# Editing a minibinder against an archaeal 4Fe-4S ferredoxin

The binder covered a surface of helices and loops on a 4Fe-4S ferredoxin from a Thermoproteota archaeon. That surface mixed histidines and basic side chains with exposed leucine, isoleucine and tyrosine. All structures here were computed, and every verdict on binding came from a prediction of the interface rather than a measurement.

Target sequence: MELLSTNSGSKLLRERRELVIVGSCLIAEWPDLVNSICEETICLSACPERDHINVISLKLASILSRVKLEKITVLTVDGSPHCLQLHHALEEAMKVTGSGSEVRHMVIYKGKLFEIARKSVRYARYLYKINKLIENQEDSSSIMEPSSEP

Starting binder, 94 residues: HERLLFEIEQQQQIIPMEVRQQKNAKAFAKKLGKKNPKGAKKLIEFMKEQKDPIMEDEEELISLVKKAGMSTSYYEREAERVEKLLKRLIKEAQ

Co-folded model of the target and the binder:
């Protein structure tokens, strides 16, 4: 089911506590992994290579404004700069709406699923590797977070 | 031809996002350097590893522009500017 063809106020979305946004290339490359995730939650696909990221971002903001979600996740392949746009689009939509939903970022890296801390998204497109570097720094020092600039 | 123009626009948006990420990484490395020099070194090495992939994104943009039959000179000058900026960010992080 595609994000941009889904009604933001639909009964499908209003009855859900969790939503997953899946990069379209991930569905093609890792269908079994995507299917297993989407058995328990609603998944909507998006493709920044096909559709303008501003339109995708506006749709995300529309959903966040009209539906009370507990959690929203973006799930992509790791290392694609276009898929990185989806991760940034979700962060921007959260800021614009002031939504209280929990945000998760996840990537497929070497066939496996990894969660990425929100703060890691702004440092590199290779999210798995940058997230590991940042995790290691926090484990050893507990120092303050850097300034955030989109 | 309209599709190529869309692809150029989308590719063109990638590079500022990646440059901003390198600026953020520089700032974080400098903060770590005061309290965690080993961590800062690892982050600087990661920044160095990102330069070539970012320049490949620039090469892809130039390739799309060429495919569309457009002059590449502006995009080539911007790629040179970005490469110099990336090298400077890495140096400043050290």
């Amino acid at each position: 089911m595609e994000l941009l063809s889904t009604n933001s106020g639909s009964k499908l979305l209003r009855e859900r506590r969790e939503l997953v946004i899946v990069g379209s290339c991930l569905i093609a490359e890792w269908p079994d992994l995507v299917n297993s995730i989407c058995e328990e939650t609603i998944c909507l696909s998006a493709c920044p290579e096909r559709d303008h990221i501003n339109v995708i971002s506006l749709k995300l903001a529309s959903i966040l404004s009209r539906v009370k979600l507990e959690k929203i996740t973006v799930l992509t392949v790791d290392g694609s700069p276009h898929c990185l746009q989806l991760h940034h689009a979700l962060e921007e939509a959260m800021k614009v709406t002031g939504s209280g939903s929990e945000v998760r970022h996840m990537v497929i890296y070497k066939g496996k699923l990894f969660e990425i801390a929100r703060k890691s998204v702004r440092y590199a497109r290779y999210l798995y590797k940058i997230n590991k570097l940042i995790e290691n720094q926090e484990d050893s020092s507990s120092i303050m977070e850097p300034s955030s600039e989109p | 031809h309209e599709r190529l123009l869309f692809e150029i626009e989308q590719q063109q948006q990638i590079i500022p996002m990646e440059v901003r990420q390198q600026k953020n990484a520089k700032a974080f490395a400098k903060k770590l350097g005061k309290k965690n020099p080993k961590g800062a070194k690892k982050l600087i090495e990661f920044m160095k590893e990102q330069k070539d992939p970012i320049m490949e994104d620039e090469e892809e943009l130039i390739s799309l522009v060429k495919k569309a039959g457009m002059s590449t000179s502006y995009y080539e000058r911007e790629a040179e500017r970005v490469e110099k900026l990336l090298k400077r960010l890495i140096k400043e992080a050290q």

The binder's first helix ran from the target's loop around His52, past Pro81 and His88, to Tyr123. Its second helix lay along target residues Ala124 to Leu133. Each design was built on, and compared with, the best one so far, called the current lead.

## Asp57Asn

Asp57Asn was expected to reduce affinity. In the binder's second helix, Asp57 had formed a salt bridge with target Arg125, whereas asparagine only grazed Arg125 and Pro81. The two side chains are similar in size, so the missing charge was the likely cause. The starting binder remained the current lead.

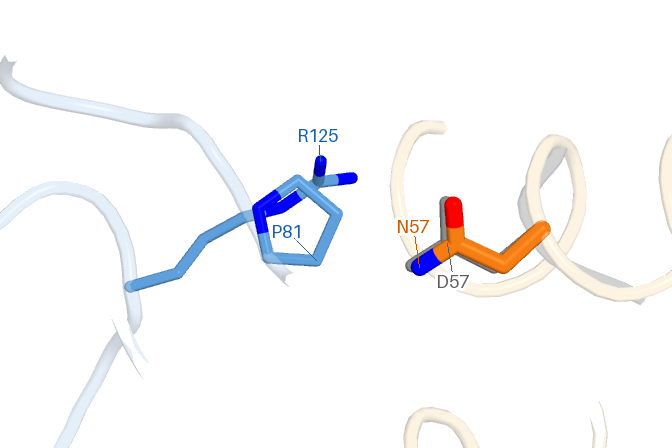
Asp57Asn near target Pro81 and Arg125, with the old side chain gray, the new one orange and target residues blue. Throughout, dashed lines are the polar contacts of just the one model drawn; the discussion ignores those that don't recur across predictions.

## Arg20Gln

Arg20Gln left predicted affinity essentially unchanged. Neither side chain at this first-helix position kept steady contact with the target. A hydrogen bond between binder Glu9 and target His52 disappeared at no evident cost, and the edit was not kept.

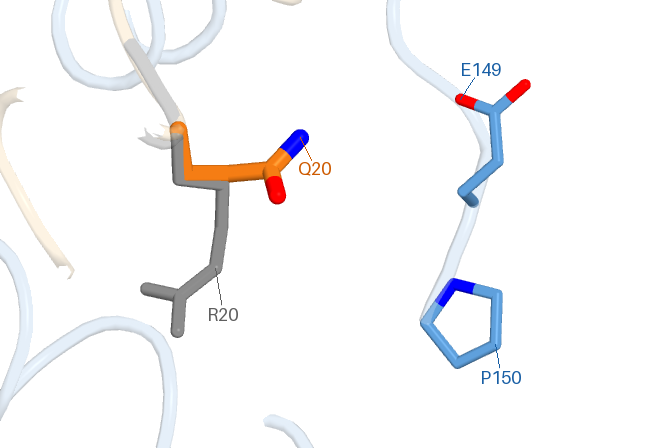
Arg20Gln with target Glu149 and Pro150.

## Phe28Trp

Phe28Trp was expected to reduce affinity sharply. Phe28, in the first helix, had rested against target Tyr123 and Ile134. The variant could not be docked reliably, so its contacts were unknown, but the larger indole ring may have been too bulky for that spot. It was discarded.

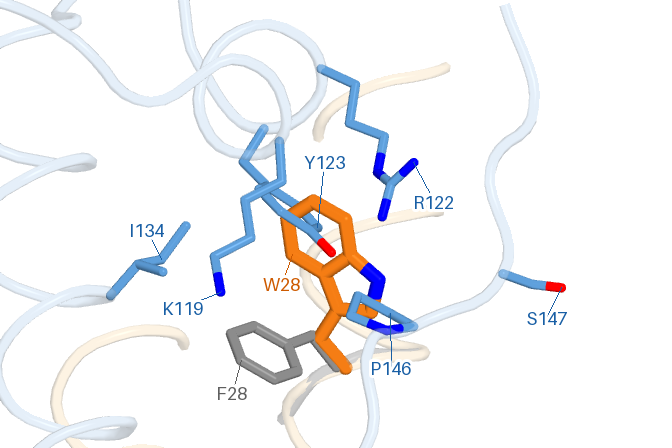
Phe28Trp laid onto the earlier pose, near target Arg122, Tyr123 and Ile134.

## Ile14Phe + Glu18Ser + Leu32Asp + Asp57Ala

Together, Ile14Phe + Glu18Ser + Leu32Asp + Asp57Ala brought a large predicted loss of affinity, with no trustworthy pose. Binder Glu18 and Asp57 had both formed salt bridges with target Arg125, which their replacements could not do. In the first helix, Ile14 had touched target Pro81 and His82, and Leu32 had touched Gln137. Removing both acids plausibly hurt, but the blame could not be divided. The current lead stood.

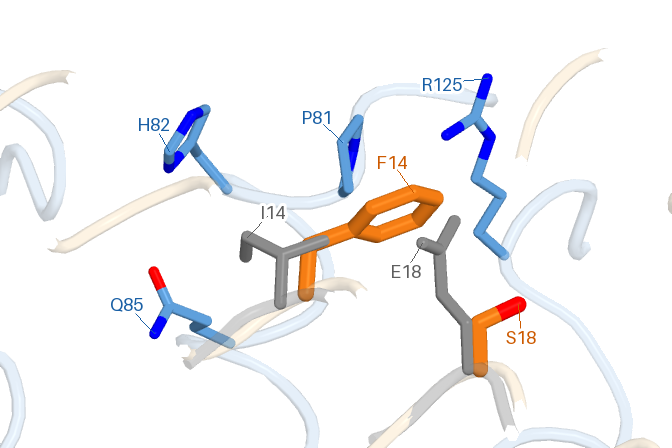
Ile14Phe and Glu18Ser laid onto the earlier pose, with target Pro81, His82, Gln85 and Arg125.

## Lys42Met

With Lys42Met, affinity was expected to stay about the same. The lysine, in the second helix, had leaned on target Leu133, while methionine scarcely reached it. That contact apparently mattered little, and lysine was retained.

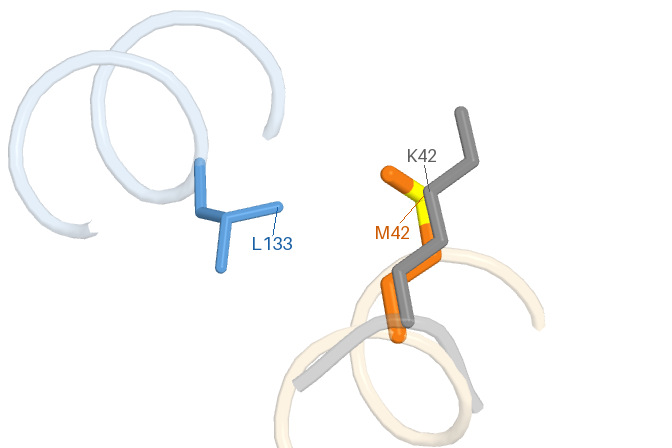
Lys42Met beside target Leu133.

## Phe28Leu

Phe28Leu was expected to enhance affinity. Leucine kept the first helix's contact with target Tyr123 and traded Ile134 for Met144, while binder Gln10 gained a hydrogen bond to target His52. Alongside the tryptophan result, this suggested that a smaller, flexible hydrophobic group fitted better than an aromatic ring. This design became the current lead.

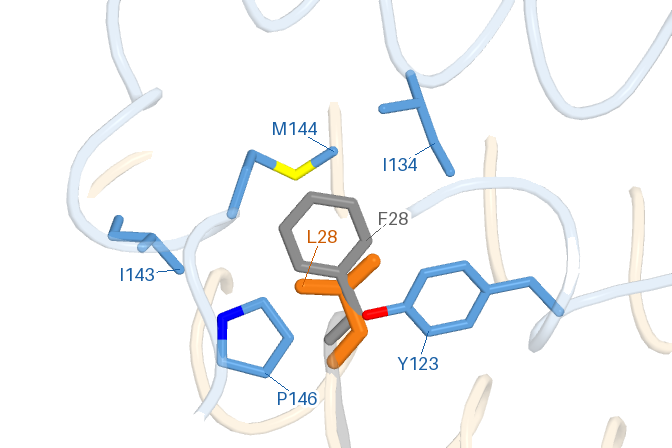
Phe28Leu among target Tyr123, Ile134 and Met144.

## Phe6Trp + Gln10Asn + Glu18Lys + Gln50Asp

Predicted affinity for Phe6Trp + Gln10Asn + Glu18Lys + Gln50Asp fell steeply. The binder shifted, pulling its Ile14 off target Pro81 and His82. Phe6 had covered target residues 49 to 52, whereas tryptophan met His52 and Val55. Binder Asn10 bonded to the target's His52 and Ile53 backbone, leaving Pro48.

Binder Asp50 exchanged packing on target Tyr126 for a salt bridge to Arg125, but Lys18 lost its predecessor's bridge to that arginine. Charge repulsion there was a plausible, unisolated cause. None of these edits was kept.

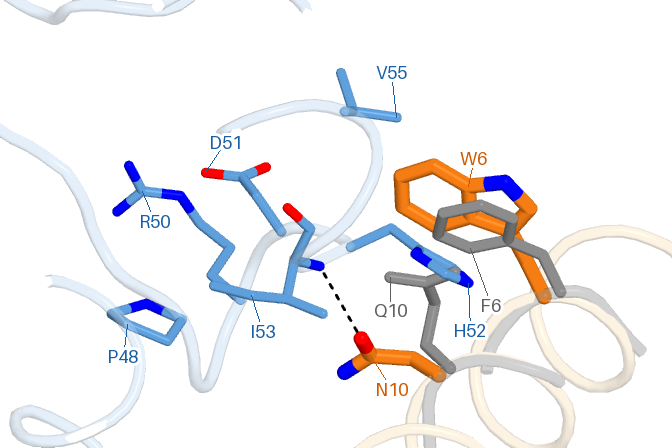
Gln10Asn and Phe6Trp near target Pro48, His52, Ile53 and Val55, with the old binder laid onto the new pose.

## Pro53Leu

Pro53Leu was expected to reduce affinity. Both side chains, in the second helix, lay against target Tyr126. However, binder Gln50 lost its contact with that tyrosine, and Gln10 lost its hydrogen bond to target His52. Leucine usually suits a helix better than proline, but here it may have disturbed its neighbors. The current lead kept proline.

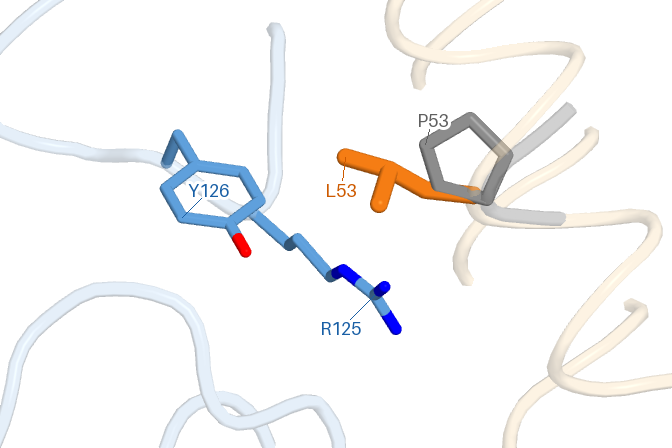
Pro53Leu beside target Arg125 and Tyr126.

## Asn36Ser + Phe46Ile + Gln50Glu + Pro53Leu

The combination Asn36Ser + Phe46Ile + Gln50Glu + Pro53Leu was expected to enhance affinity. In the binder's loop, Ser36 preserved the hydrogen bond to target Gln137. In the second helix, Ile46 retained target Lys129 and Ile130 but gave up Ala124 and Leu133, and Leu53 still met Tyr126.

Binder Glu50 moved from packing on Tyr126 to lying against target Ala124 and Arg125, hydrogen-bonding to the backbone of Arg125 and Tyr126. A carboxylate is a good acceptor for backbone amides, which may have helped, though no edit could be credited alone. Leu53 had been unfavorable by itself, so its effect was either outweighed or changed by context. All four edits entered the current lead.

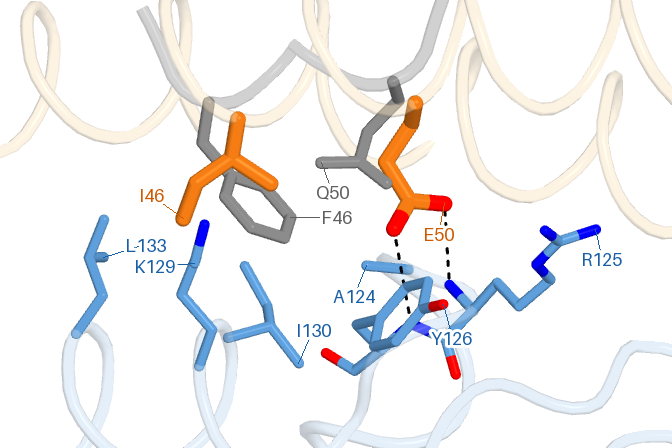
Phe46Ile and Gln50Glu with target Ala124, Arg125, Tyr126, Lys129 and Ile130.

## Lys51Ala + Val82Thr

No real change in affinity was predicted for Lys51Ala + Val82Thr. These positions, in the binder's second and third helices, had no lasting target contact before or after. Binder Lys42 slipped off target Leu133, again without apparent penalty. Neither edit was adopted.

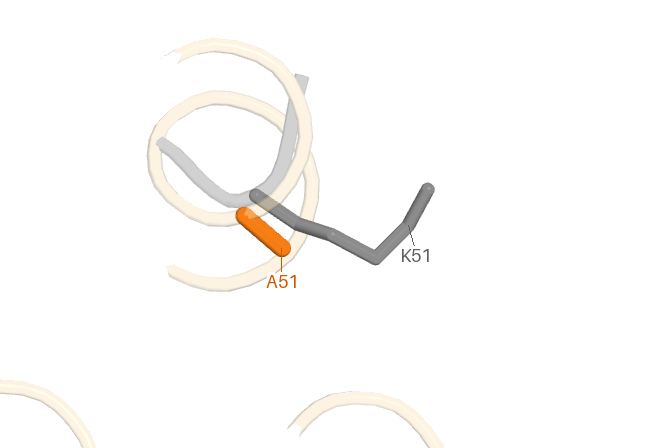
Lys51Ala, with no target residue close enough to be drawn.

## Ile14Lys + Met17Phe + Ala25Lys + Glu50Asp

Ile14Lys + Met17Phe + Ala25Lys + Glu50Asp was expected to reduce affinity greatly. The first helix did gain hydrogen bonds, from Lys14 to target His82 and from Lys25 to the backbone of target Tyr123. But binder Phe17 kept target Leu84 and His88 while losing Gln85, and binder Gln21 lost its hold on target His88, Val121 and Arg122.

The shorter Asp50 also lacked glutamate's bonds to the target backbone. Poor reach, or extra positive charge against a basic surface, could have contributed. The current lead was unchanged.

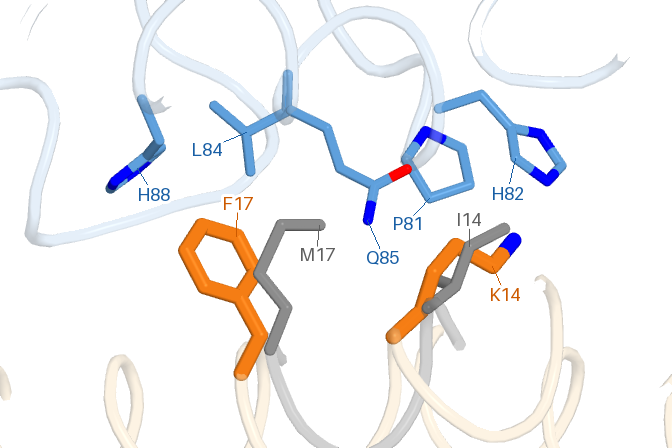
Met17Phe and Ile14Lys against target Pro81, His82, Leu84, Gln85 and His88.

## Gln21Leu + Lys42Glu

For Gln21Leu + Lys42Glu, the expectation was enhanced affinity. Gln21, midway along the first helix, had hydrogen-bonded to target His88 and the backbone of Val121, Ala124 and Arg125. Leucine gave up those bonds and nestled against target Leu84 and residues 122 to 125. Binder Met17 also reached target Pro81, and Leu28 reached Ile134.

Binder Glu42 touched target Leu133, as lysine had. Burying leucine costs less desolvation than burying an amide, which offered a possible explanation, although the edits were not separated. Both were carried forward.

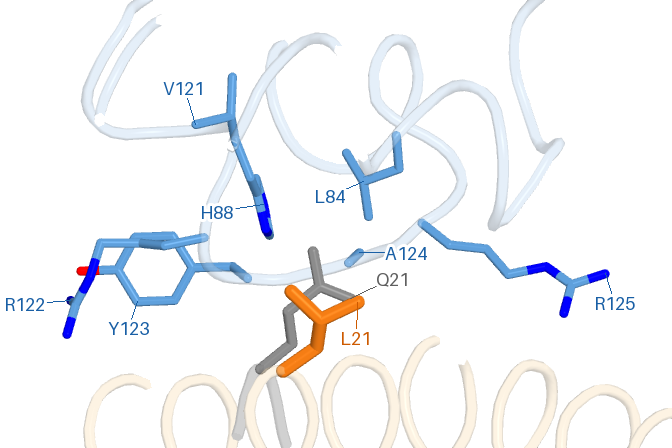
Gln21Leu surrounded by target Leu84, His88, Arg122, Tyr123, Ala124 and Arg125.

## Glu42Thr

Glu42Thr was expected to have little effect on affinity. Threonine maintained the second helix's contact with target Leu133. The acid thus seemed dispensable, pointing indirectly to Leu21 as the source of the preceding gain. The current lead kept glutamate.

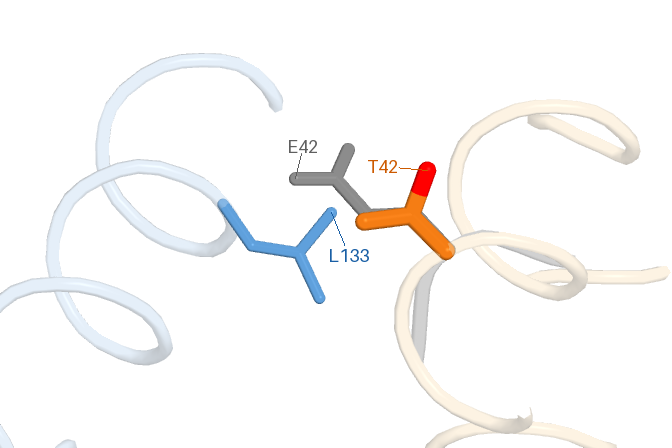
Glu42Thr next to target Leu133.

## Leu21Val + Leu28Ala + Ser36Leu + Glu50Asp

Leu21Val + Leu28Ala + Ser36Leu + Glu50Asp carried a severe predicted drop in affinity, and its placement on the target was uncertain. The edits shrank both binder leucines that had touched target Tyr123, removed the hydroxyl that bonded to Gln137, and shortened the acid that reached the Arg125 and Tyr126 backbone. Any of these could have mattered, and all were dropped.

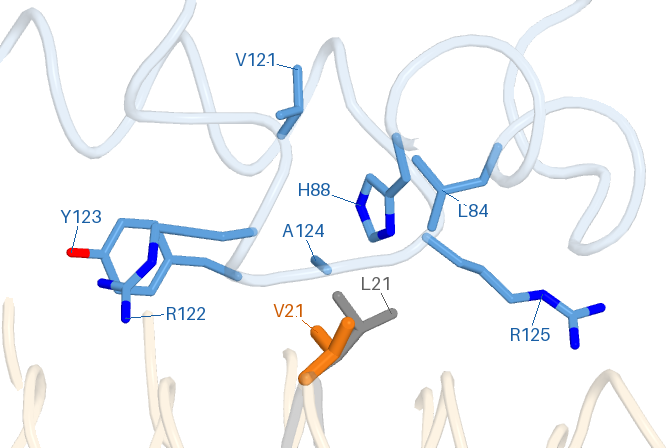
Leu21Val laid onto the earlier pose, near target Leu84, Arg122, Tyr123, Ala124 and Arg125.

## Gln10Asn

Predicted affinity held roughly steady with Gln10Asn. The shorter amide, early in the first helix, still hydrogen-bonded to the backbone of target Pro48, and binder Gln13 gained a bond to target Gln85. This edit therefore seemed unlikely to explain the earlier loss in which it took part. It was not adopted.

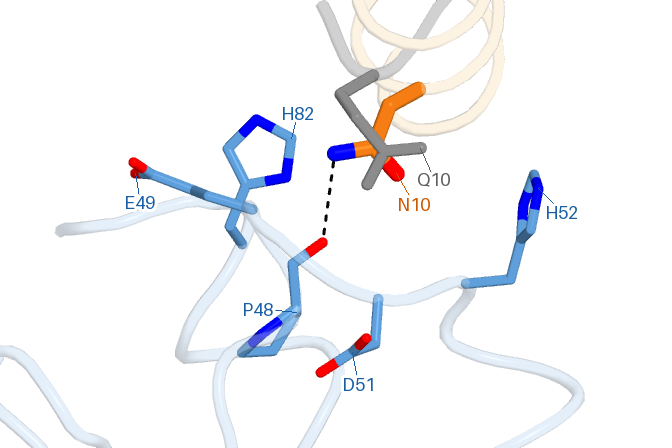
Gln10Asn near target Pro48, His52 and His82.

## Gln10Ser + Ile54Ala

Gln10Ser + Ile54Ala was expected to leave affinity much as it was. Binder Ser10 lost the hydrogen bond to target Pro48 and merely brushed Pro48 and His82, suggesting that the bond was optional. Position 54, in the second helix, had no steady target contact with either side chain. The current lead stayed in place.

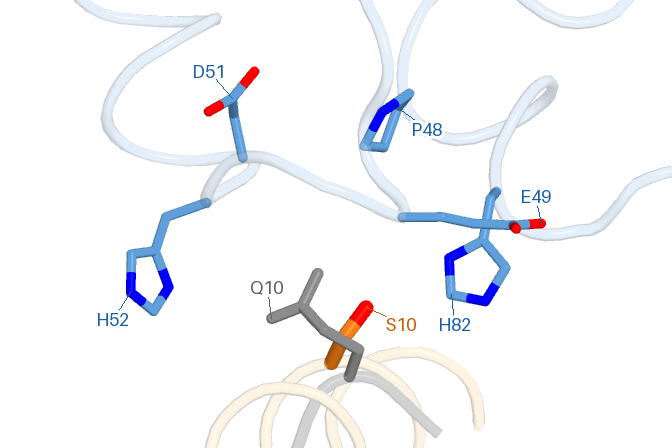
Gln10Ser near target Pro48, His52 and His82.

## The resulting binder

The best design overall carried Gln21Leu + Phe28Leu + Asn36Ser + Lys42Glu + Phe46Ile + Gln50Glu + Pro53Leu. Its interface was modelled with confidence, and its expected affinity was far above that of the starting binder.

Final sequence: HERLLFEIEQQQQIIPMEVRLQKNAKALAKKLGKKSPKGAKELIEIMKEEKDLIMEDEEELISLVKKAGMSTSYYEREAERVEKLLKRLIKEAQ

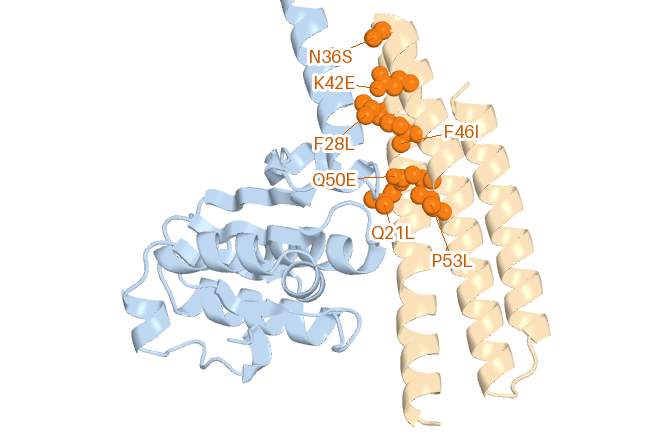
The final complex, with the target pale blue, the binder pale orange and side chains that differ from the start as orange spheres.

## What this target wanted from a binder

The predictions favored medium-sized hydrophobic side chains around target Tyr123: leucine at binder position 28 and, on less direct evidence, at 21. Binder Ile14 and Met17 extended this packing over target Pro81, His82 and Leu84, while Ile46 and Leu53 covered target Ile130 and Tyr126, respectively. None of those four was shown to be optimal.

The predictions also favored acids around target Arg125. Binder Asp57 had the clearest support, joined by Glu18 as another salt-bridge partner and Glu50 reaching the target backbone. Binder positions 10, 20, 42, 51, 54 and 82 tolerated the substitutions tried.

The clearest things to avoid were tryptophan at binder position 28, loss of the charge at 57, and Pro53Leu without its accompanying edits. Removing the acid at 18, shortening Glu50, adding lysines to the contact face and shrinking the two leucines all appeared in designs with much lower predicted affinity, though only in combination with other edits.